Minibinder variants against Aliivibrio fischeri UPF0434 protein VFMJ11_A0475

Target sequence: MDYRLLEIVACPVCKGKLNYDKDKQELICKIDRLAYPIKDGIPVMLEPEARRMTMEEVESCRSQS

Starting binder: DEEEEEAEESERLPLSPAAVRILFRRTRRLIRKARRLPRRFADVMEMTFNKIVKIAKSMSDAETVNMLRMHLRMMYRNRRILRAQQ

Here is the predicted structure of the unmutated complex.
């Protein structure tokens, strides 16, 4: 199913754009280094429920800062 | 409870102009209620709704209904999670 909603939902912390990770079923905020889970196709947009990115994930984004 | 009944009814609505109107009203009402929830969540729900309203002018009724349904699912699921934490 097309999840166009995932393209427009913003990060609750910074209001920035989120990156959809289909394999992990997460919406990733690179700015805040948080990954919001998608459960049963439904985003959980709550900071306490978000996964913190690993050091490896953060380092892969270093060239952008 | 009445929120779960609304969610189930929203899933049964036809892909039509009447359903679009119903879903806009339900969504707007839930966003007003969301002001009692954590601000960060409430802000994102309102921002998402405003974006849907803008793009709905260039979408079919079927596309609009599907997006509003997903937005409603997100609001109901996240509200349930917040209640369980209290």
């Amino acid at each position: 199913m097309d999840y166009r909603l995932l393209e427009i939902v913003a990060c609750p912390v910074c209001k920035g754009k989120l990156n959809y990770d289909k394999d992990k079923q997460e919406l990733i905020c690179k700015i805040d280094r948080l990954a919001y889970p998608i459960k049963d196709g439904i985003p959980v947009m709550l900071e306490p429920e978000a996964r913190r990115m690993t050091m490896e994930e953060v380092e892969s984004c270093r060239s952008q800062s | 409870d009445e929120e779960e009944e609304e969610a189930e009814e929203s899933e049964r609505l036809p892909l039509s102009p009447a359903a679009v109107r119903i879903l806009f009203r339900r969504t707007r009402r839930l966003i007003r209620k969301a002001r009692r929830l954590p601000r960060r969540f409430a802000d994102v729900m309102e921002m998402t709704f405003n974006k849907i309203v803008k793009i709905a002018k260039s979408m079919s009724d079927a596309e609009t209904v599907n997006m509003l349904r997903m937005h409603l699912r997100m609001m109901y699921r996240n509200r349930r999670i917040l209640r369980a934490q209290q």

All structures and outcomes below were computed from a model, and however plausible, none was checked by measurement.

The first candidate was p.Met45Phe/p.His71Trp/p.Met74Val. In the starting binder, Met45 on helix 3 touched target Met45, while on helix 4 His71 met target Leu5 and Met74 lay against target Leu5, Val9 and Pro43. The candidate was predicted to bind worse. Trp71 added target Val9, but Phe45 had no steady partner and Val74 gave up target Leu5 and Val9 while gaining Ile42. Poorer hydrophobic packing may have been responsible, and the starting design remained the current lead.

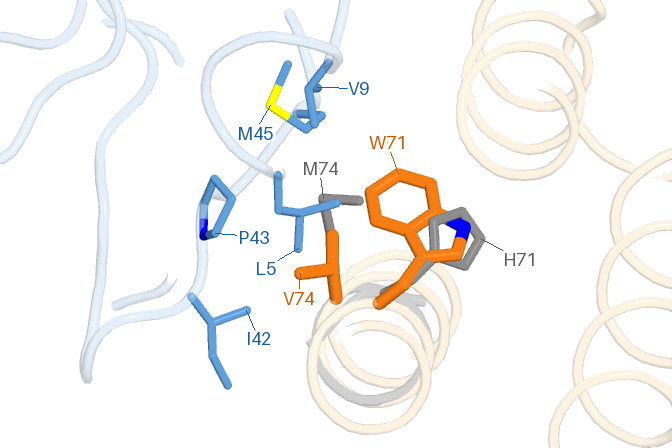
Binder p.Met74Val/p.His71Trp, with old side chains in gray, new ones in orange, and target Leu5, Val9, Ile42, Pro43 and Met45 in blue. Only one of the repeated predictions is pictured each time, with dashes for its possible hydrogen bonds; only those that persist from model to model count as bonds in the text.

Next, p.Gln85Met replaced a helix 4 glutamine that hydrogen-bonded to target Glu49. It was predicted to be neutral and was not kept. Methionine rested against target Pro48 and Glu49, perhaps making up in packing for the lost bond.

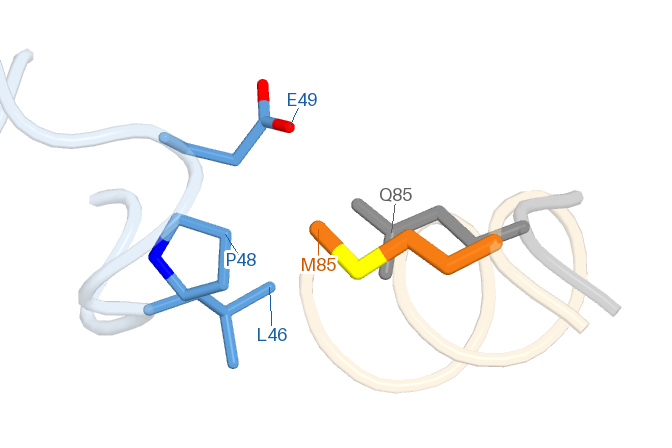
Binder p.Gln85Met with target Leu46, Pro48 and Glu49.

In p.Arg40Lys/p.Met67Leu/p.Arg77Phe, the original Arg40 and Arg77 formed salt bridges with target Glu47 and Asp40, respectively, and Met67 touched target Arg4, Leu5 and Ile8. Predicted affinity was about the same, so the current lead stood. Lys40 and Leu67 preserved their predecessors' contacts. Phe77 lost the salt bridge but lay across target Lys39, Ile42 and Val44, which may have compensated.

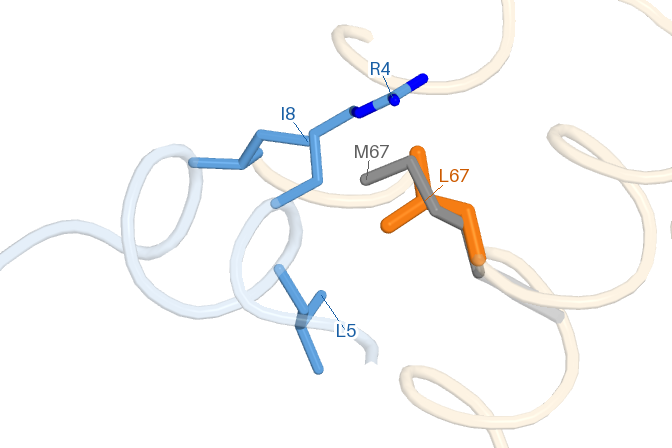
Binder p.Met67Leu with target Arg4, Leu5 and Ile8.

The replacement p.Met70Asp removed a helix 4 methionine that leaned on target Leu5. It was computed to be neutral and was set aside. Asp70 touched target Met1 and hydrogen-bonded to the backbone of target Asp2, apparently an even trade for the hydrophobic contact.

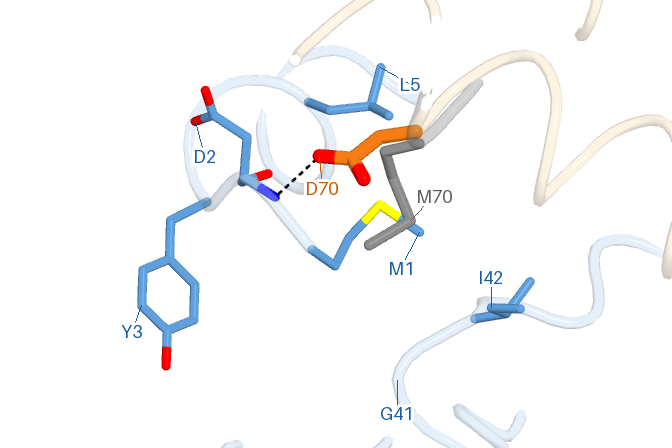
Binder p.Met70Asp with target Met1, Asp2 and Leu5.

Candidate p.Met67Trp/p.Met74Tyr/p.Ile81Arg altered two methionines bordering target Leu5 and an isoleucine that covered target Val44, Leu46 and Glu49. The predicted loss was large. The complex could not be modelled with confidence, so no contacts were available to explain it. Crowding by the rings or a charge on a hydrophobic patch were possible causes.

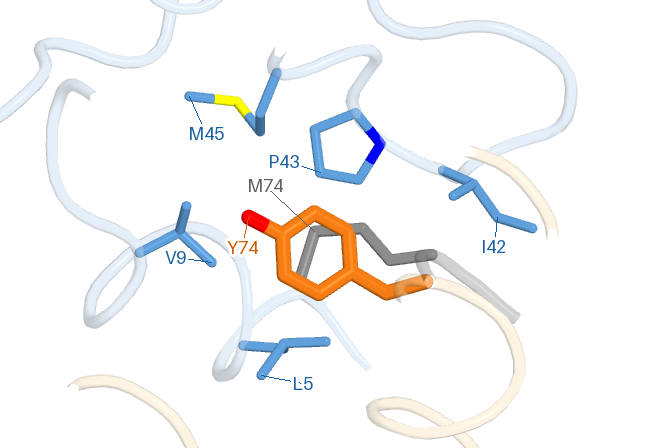
Binder p.Met74Tyr with target Leu5, Val9 and Pro43.

Before p.Met47Asp/p.Arg73Val/p.Arg77Gln, Met47 touched target Lys15, both arginines touched target Ile42, and Arg77 paired with target Asp40. The combination was computed to be unfavorable. Val73 and Gln77 still reached target Ile42, but the salt bridge was gone, and Asp47 only grazed target Ile8 and Ala10. Unlike phenylalanine, glutamine at position 77 added no packing in exchange, which may have contributed.

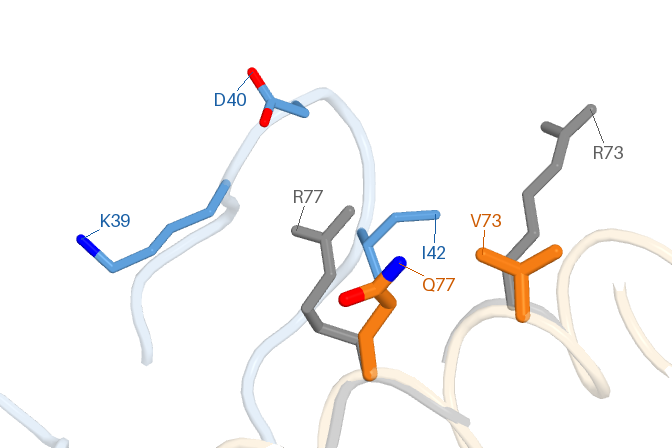
Binder p.Arg77Gln/p.Arg73Val with target Lys39, Asp40 and Ile42.

Candidate p.Met70Asp/p.Arg77Lys/p.Gln85Met changed helix 4 residues that contacted target Leu5, Asp40 and Glu49, respectively. It gave a slight predicted gain and became the current lead. Asp70 and Met85 repeated their earlier contacts, while Lys77 kept the salt bridge to target Asp40 and the contact with Ile42, and added Lys39. Since the other replacements had each been neutral alone, either the lysine or the combination probably made the difference.

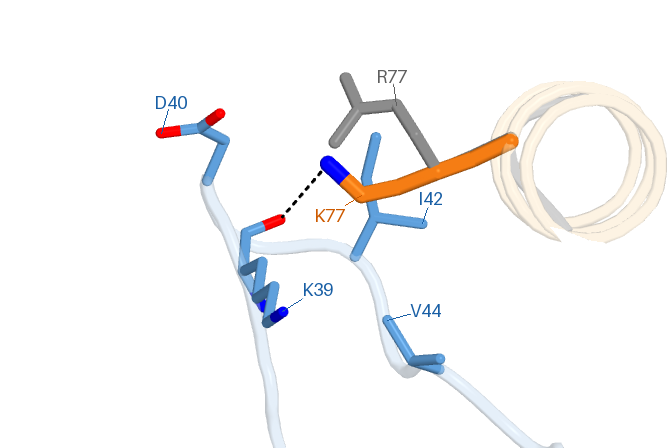
Binder p.Arg77Lys with target Lys39, Asp40, Ile42 and Val44.

On that background, p.Asp70Phe replaced the aspartate that engaged target Met1 and the Asp2 backbone. Predicted affinity hardly moved, and aspartate stayed. The ring spread over target Leu5, Leu6, Gly41, Ile42 and Pro43, again suggesting that packing and hydrogen bonding served about equally here.

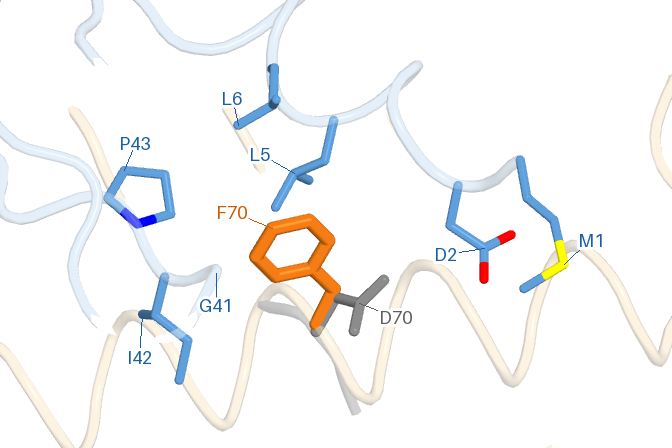
Binder p.Asp70Phe with target Met1, Asp2, Leu5 and Ile42.

In p.Thr27Ala/p.Ile55Met/p.Met74Ile, only Met74 had steady partners beforehand, namely target Val9, Ile42 and Pro43. The candidate was predicted to bind slightly better, and all three replacements entered the current lead. Ile74 touched target Met1, Leu5, Ile42 and Pro43, Met55 brushed target Arg4 and Ile8, and Ala27 made no lasting contact. A better fit at position 74 was plausible, though it was not tested alone.

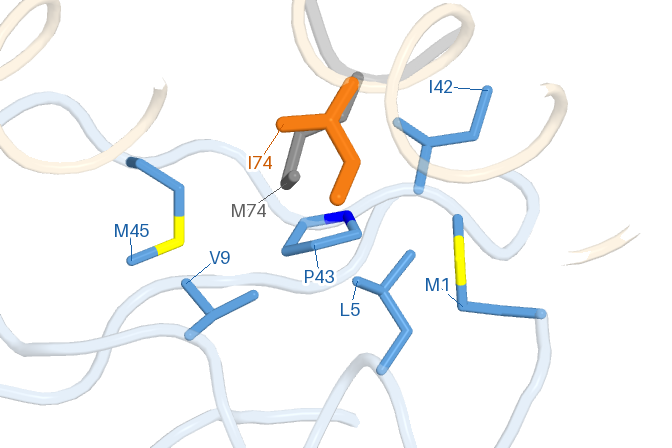
Binder p.Met74Ile with target Met1, Leu5, Val9, Ile42 and Pro43.

Then came p.Met67Leu/p.Tyr76Arg/p.Lys77Tyr. Met67 had touched target Arg4 and Leu5, Tyr76 had no steady partner, and Lys77 had bonded to target Asp40 and the Lys39 backbone. The set was predicted to be neutral and was not adopted. Leu67 met target Asp2 and Leu5, and Arg76 stayed unengaged. Tyr77 covered target Lys39, Ile42 and Val44, possibly offsetting the lost polar bonds.

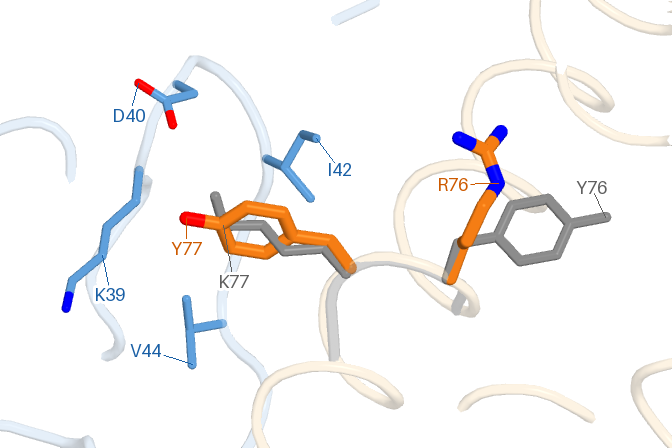
Binder p.Lys77Tyr/p.Tyr76Arg with target Lys39, Asp40, Ile42 and Val44.

Candidate p.Val44Glu/p.Asp70Trp/p.Asn78Arg spanned helices 3 and 4. Binder Val44 had sat against target Ala10, Pro12 and Lys15, Asp70 had bonded to the target backbone at Asp2, and Asn78 had done so at Pro43 and Met45. Predicted affinity was far lower. Glu44 retained only target Pro12, Trp70 lay on the patch around target Leu5, and Arg78 bonded to the backbone of target Val44 instead. Both the lost asparagine bonds and the new charge at binder position 44 could have mattered.

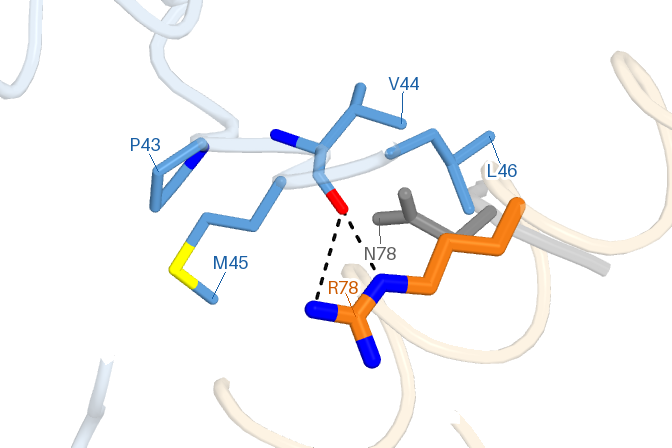
Binder p.Asn78Arg with target Pro43, Val44, Met45 and Leu46.

The single replacement p.Asn78Leu changed that same asparagine, with its hydrogen bonds to target Pro43 and Met45. It was predicted to be strongly deleterious. Leucine still touched target Val44 and Leu46, but although similar in size, it has no side-chain amide to pair with an exposed backbone. Those bonds therefore appeared central to the interface.

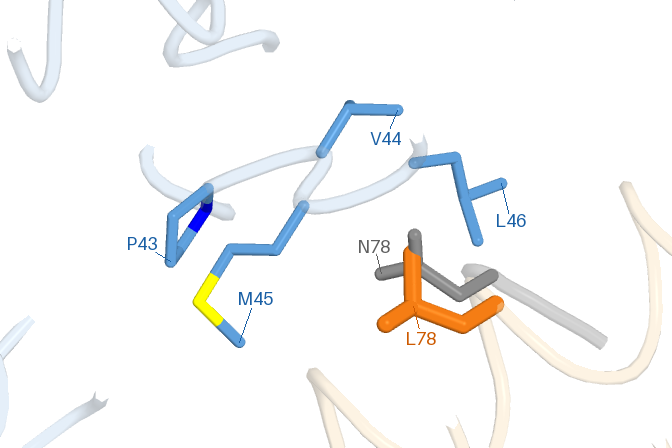
Binder p.Asn78Leu with target Pro43 through Leu46.

On helix 3, p.Thr48Ile replaced a threonine lying against target Ile8 and Val9. The result was probably a predicted loss. Ile48 kept only target Val9, binder Lys51 lost its hydrogen bond to the backbone of target Ile8, and binder Ile52 left target Leu5. The larger side chain may have nudged the helix away.

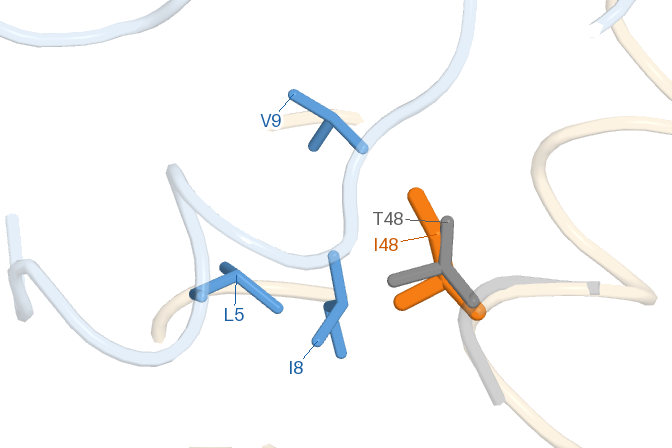
Binder p.Thr48Ile with target Leu5, Ile8 and Val9.

With p.Asp43Asn, the charge was removed from a helix 3 residue that by then only skimmed target Lys15. No appreciable change was predicted, and the current lead stood. Asparagine made the same faint contact, consistent with a peripheral position.

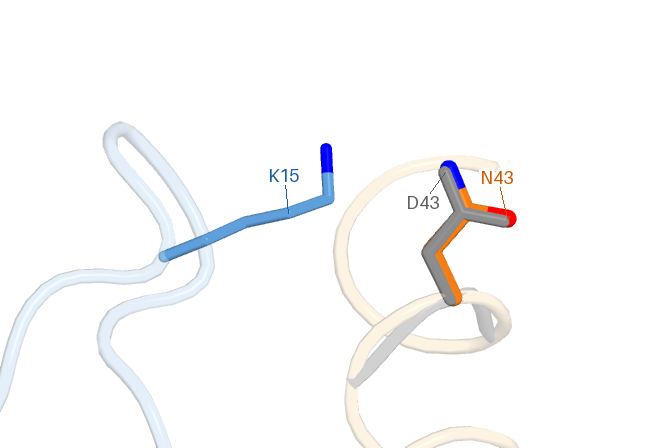
Binder p.Asp43Asn with target Lys15.

Before p.Arg40Asp/p.Ile52Met/p.Asp70Glu, Arg40 touched target Pro12 and paired with Glu47, Ile52 met target Leu5, and Asp70 engaged target Met1, Asp2 and Leu5. This candidate was predicted to bind worse. Met52 and Glu70 preserved those contacts, but binder Asp40 could not pair with target Glu47, and binder Glu63 lost its salt bridge to target Arg4. Since lysine had been tolerated at position 40, the charge reversal was a likely contributor.

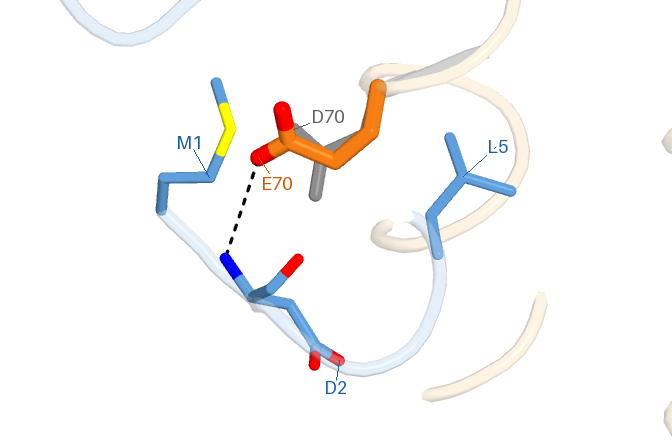
Binder p.Asp70Glu with target Met1, Asp2 and Leu5.

Candidate p.Thr48Met/p.His71Met/p.Lys77Tyr replaced the threonine beside target Ile8 and Val9, a histidine in marginal contact with target Leu5, and the lysine paired with target Asp40. It was computed to be unfavorable. Met71 had no steady partner, and Tyr77 touched target Lys39 and Ile42 without polar bonds. Met48 kept only target Val9, and binder Lys51 again lost its backbone bond, suggesting limited room at position 48.

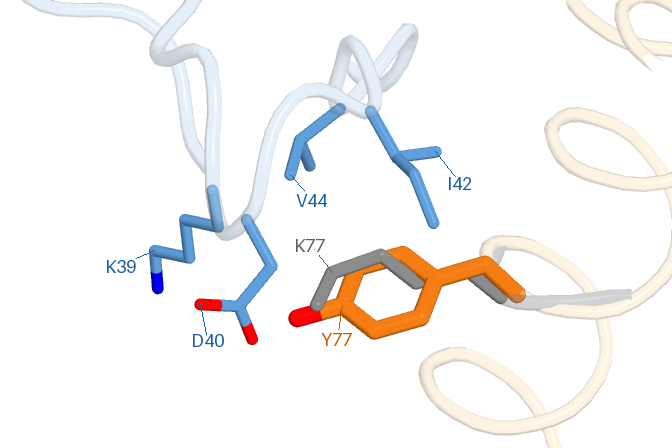
Binder p.Lys77Tyr with target Lys39, Asp40, Ile42 and Val44.

In p.Arg73Phe/p.Lys77Asn/p.Asn78Val, the original residues lined a target loop, Arg73 at Ile42, Lys77 at Lys39, Asp40 and Ile42, and Asn78 from Pro43 to Leu46. A large predicted loss followed. Phe73 touched target Met1 and Ile42, Asn77 kept only Ile42, and Val78 only Leu46. Losing the backbone bonds at position 78 was probably sufficient, given the leucine result.

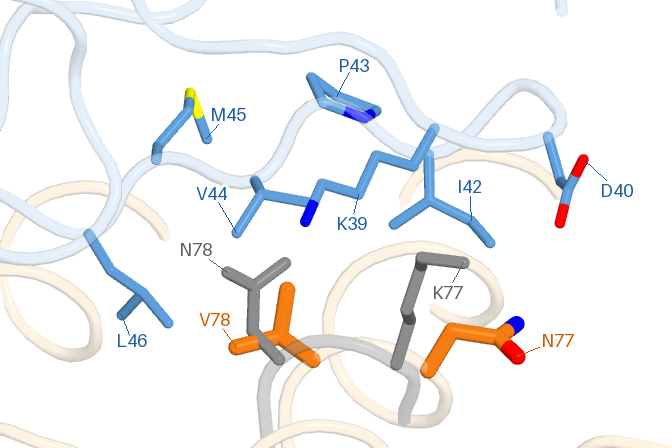
Binder p.Asn78Val/p.Lys77Asn with target Asp40, Ile42, Pro43, Met45 and Leu46.

Candidate p.Glu3Asp/p.Ala34Val/p.His71Phe changed residues on helices 1 and 2 that lacked steady target contacts, along with the histidine grazing target Leu5. Predicted affinity was probably lower. Phe71 remained marginal, binder Met67 left target Leu5, and binder Lys77 lost its bond to the backbone of target Lys39. These indirect shifts offered no clear explanation.

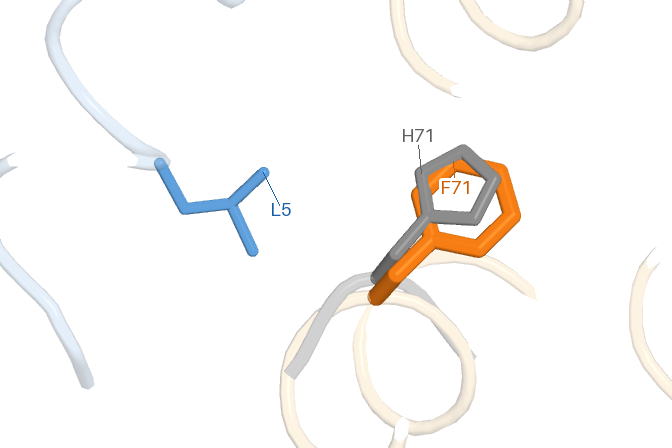
Binder p.His71Phe with target Leu5.

The replacement p.Pro38Asp fell in the binder loop before helix 3, where proline had no steady contact with the target. It produced a large predicted gain and became the current lead. Asp38 only brushed target Leu46, so the contacts did not explain the result. Removing proline's backbone constraint may have let the loop or the start of the helix settle more favorably.

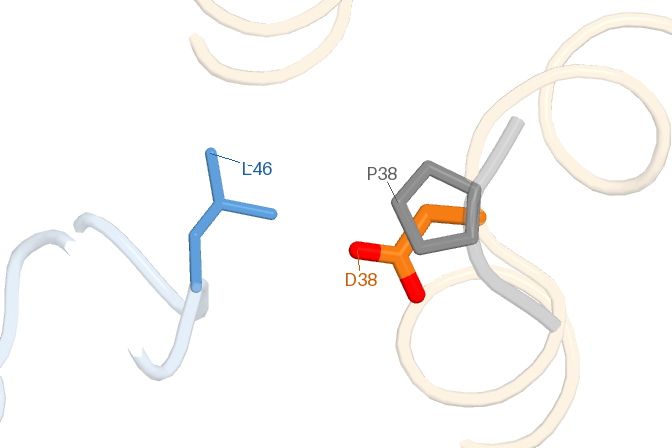
Binder p.Pro38Asp with target Leu46.

The best design overall carried p.Thr27Ala/p.Pro38Asp/p.Ile55Met/p.Met70Asp/p.Met74Ile/p.Arg77Lys/p.Gln85Met and was predicted to bind far better than the start.

Final binder: DEEEEEAEESERLPLSPAAVRILFRRARRLIRKARRLDRRFADVMEMTFNKIVKMAKSMSDAETVNMLRDHLRIMYKNRRILRAMQ

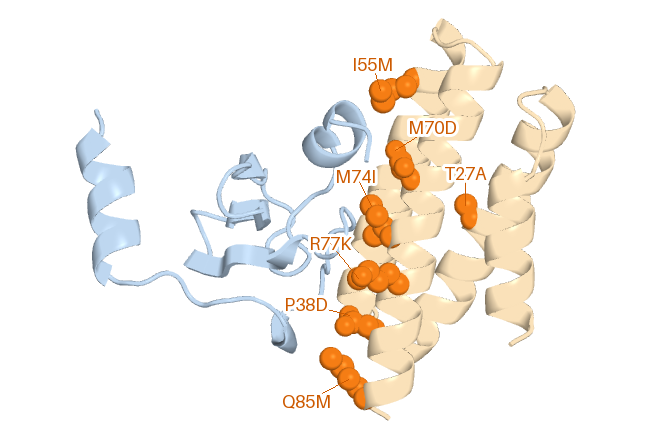
The final complex, with the target in pale blue, the binder in pale orange, and side chains that differ from the start as orange spheres.

Taken together, the predictions favored a binder whose helices 3 and 4 combined hydrophobic packing with hydrogen bonds to the target backbone. The clearest preference was for binder Asn78, bonded to target Pro43 and Met45. Around it, nonpolar binder Phe41, Ile81 and Leu82 covered target Leu46, Ile74 met target Leu5 and Pro43, and binder Val44 sat against target Ala10 and Pro12. A small residue such as Thr48 seemed to let binder Lys51 reach the backbone of target Ile8. Binder Arg40, Glu63 and Lys77 complemented the charges of target Glu47, Arg4 and Asp40, although an aromatic ring could sometimes stand in at position 77. Aspartate was strongly favored over proline at binder position 38, for uncertain reasons, while positions 70 and 85 accepted polar or nonpolar side chains.

The predictions argued most firmly against replacing binder Asn78. With less certainty, because most such replacements came in groups, they also disfavored larger residues at binder position 48, acids at 40, 44 and 47, and bulky rings at 67, 71 and 74.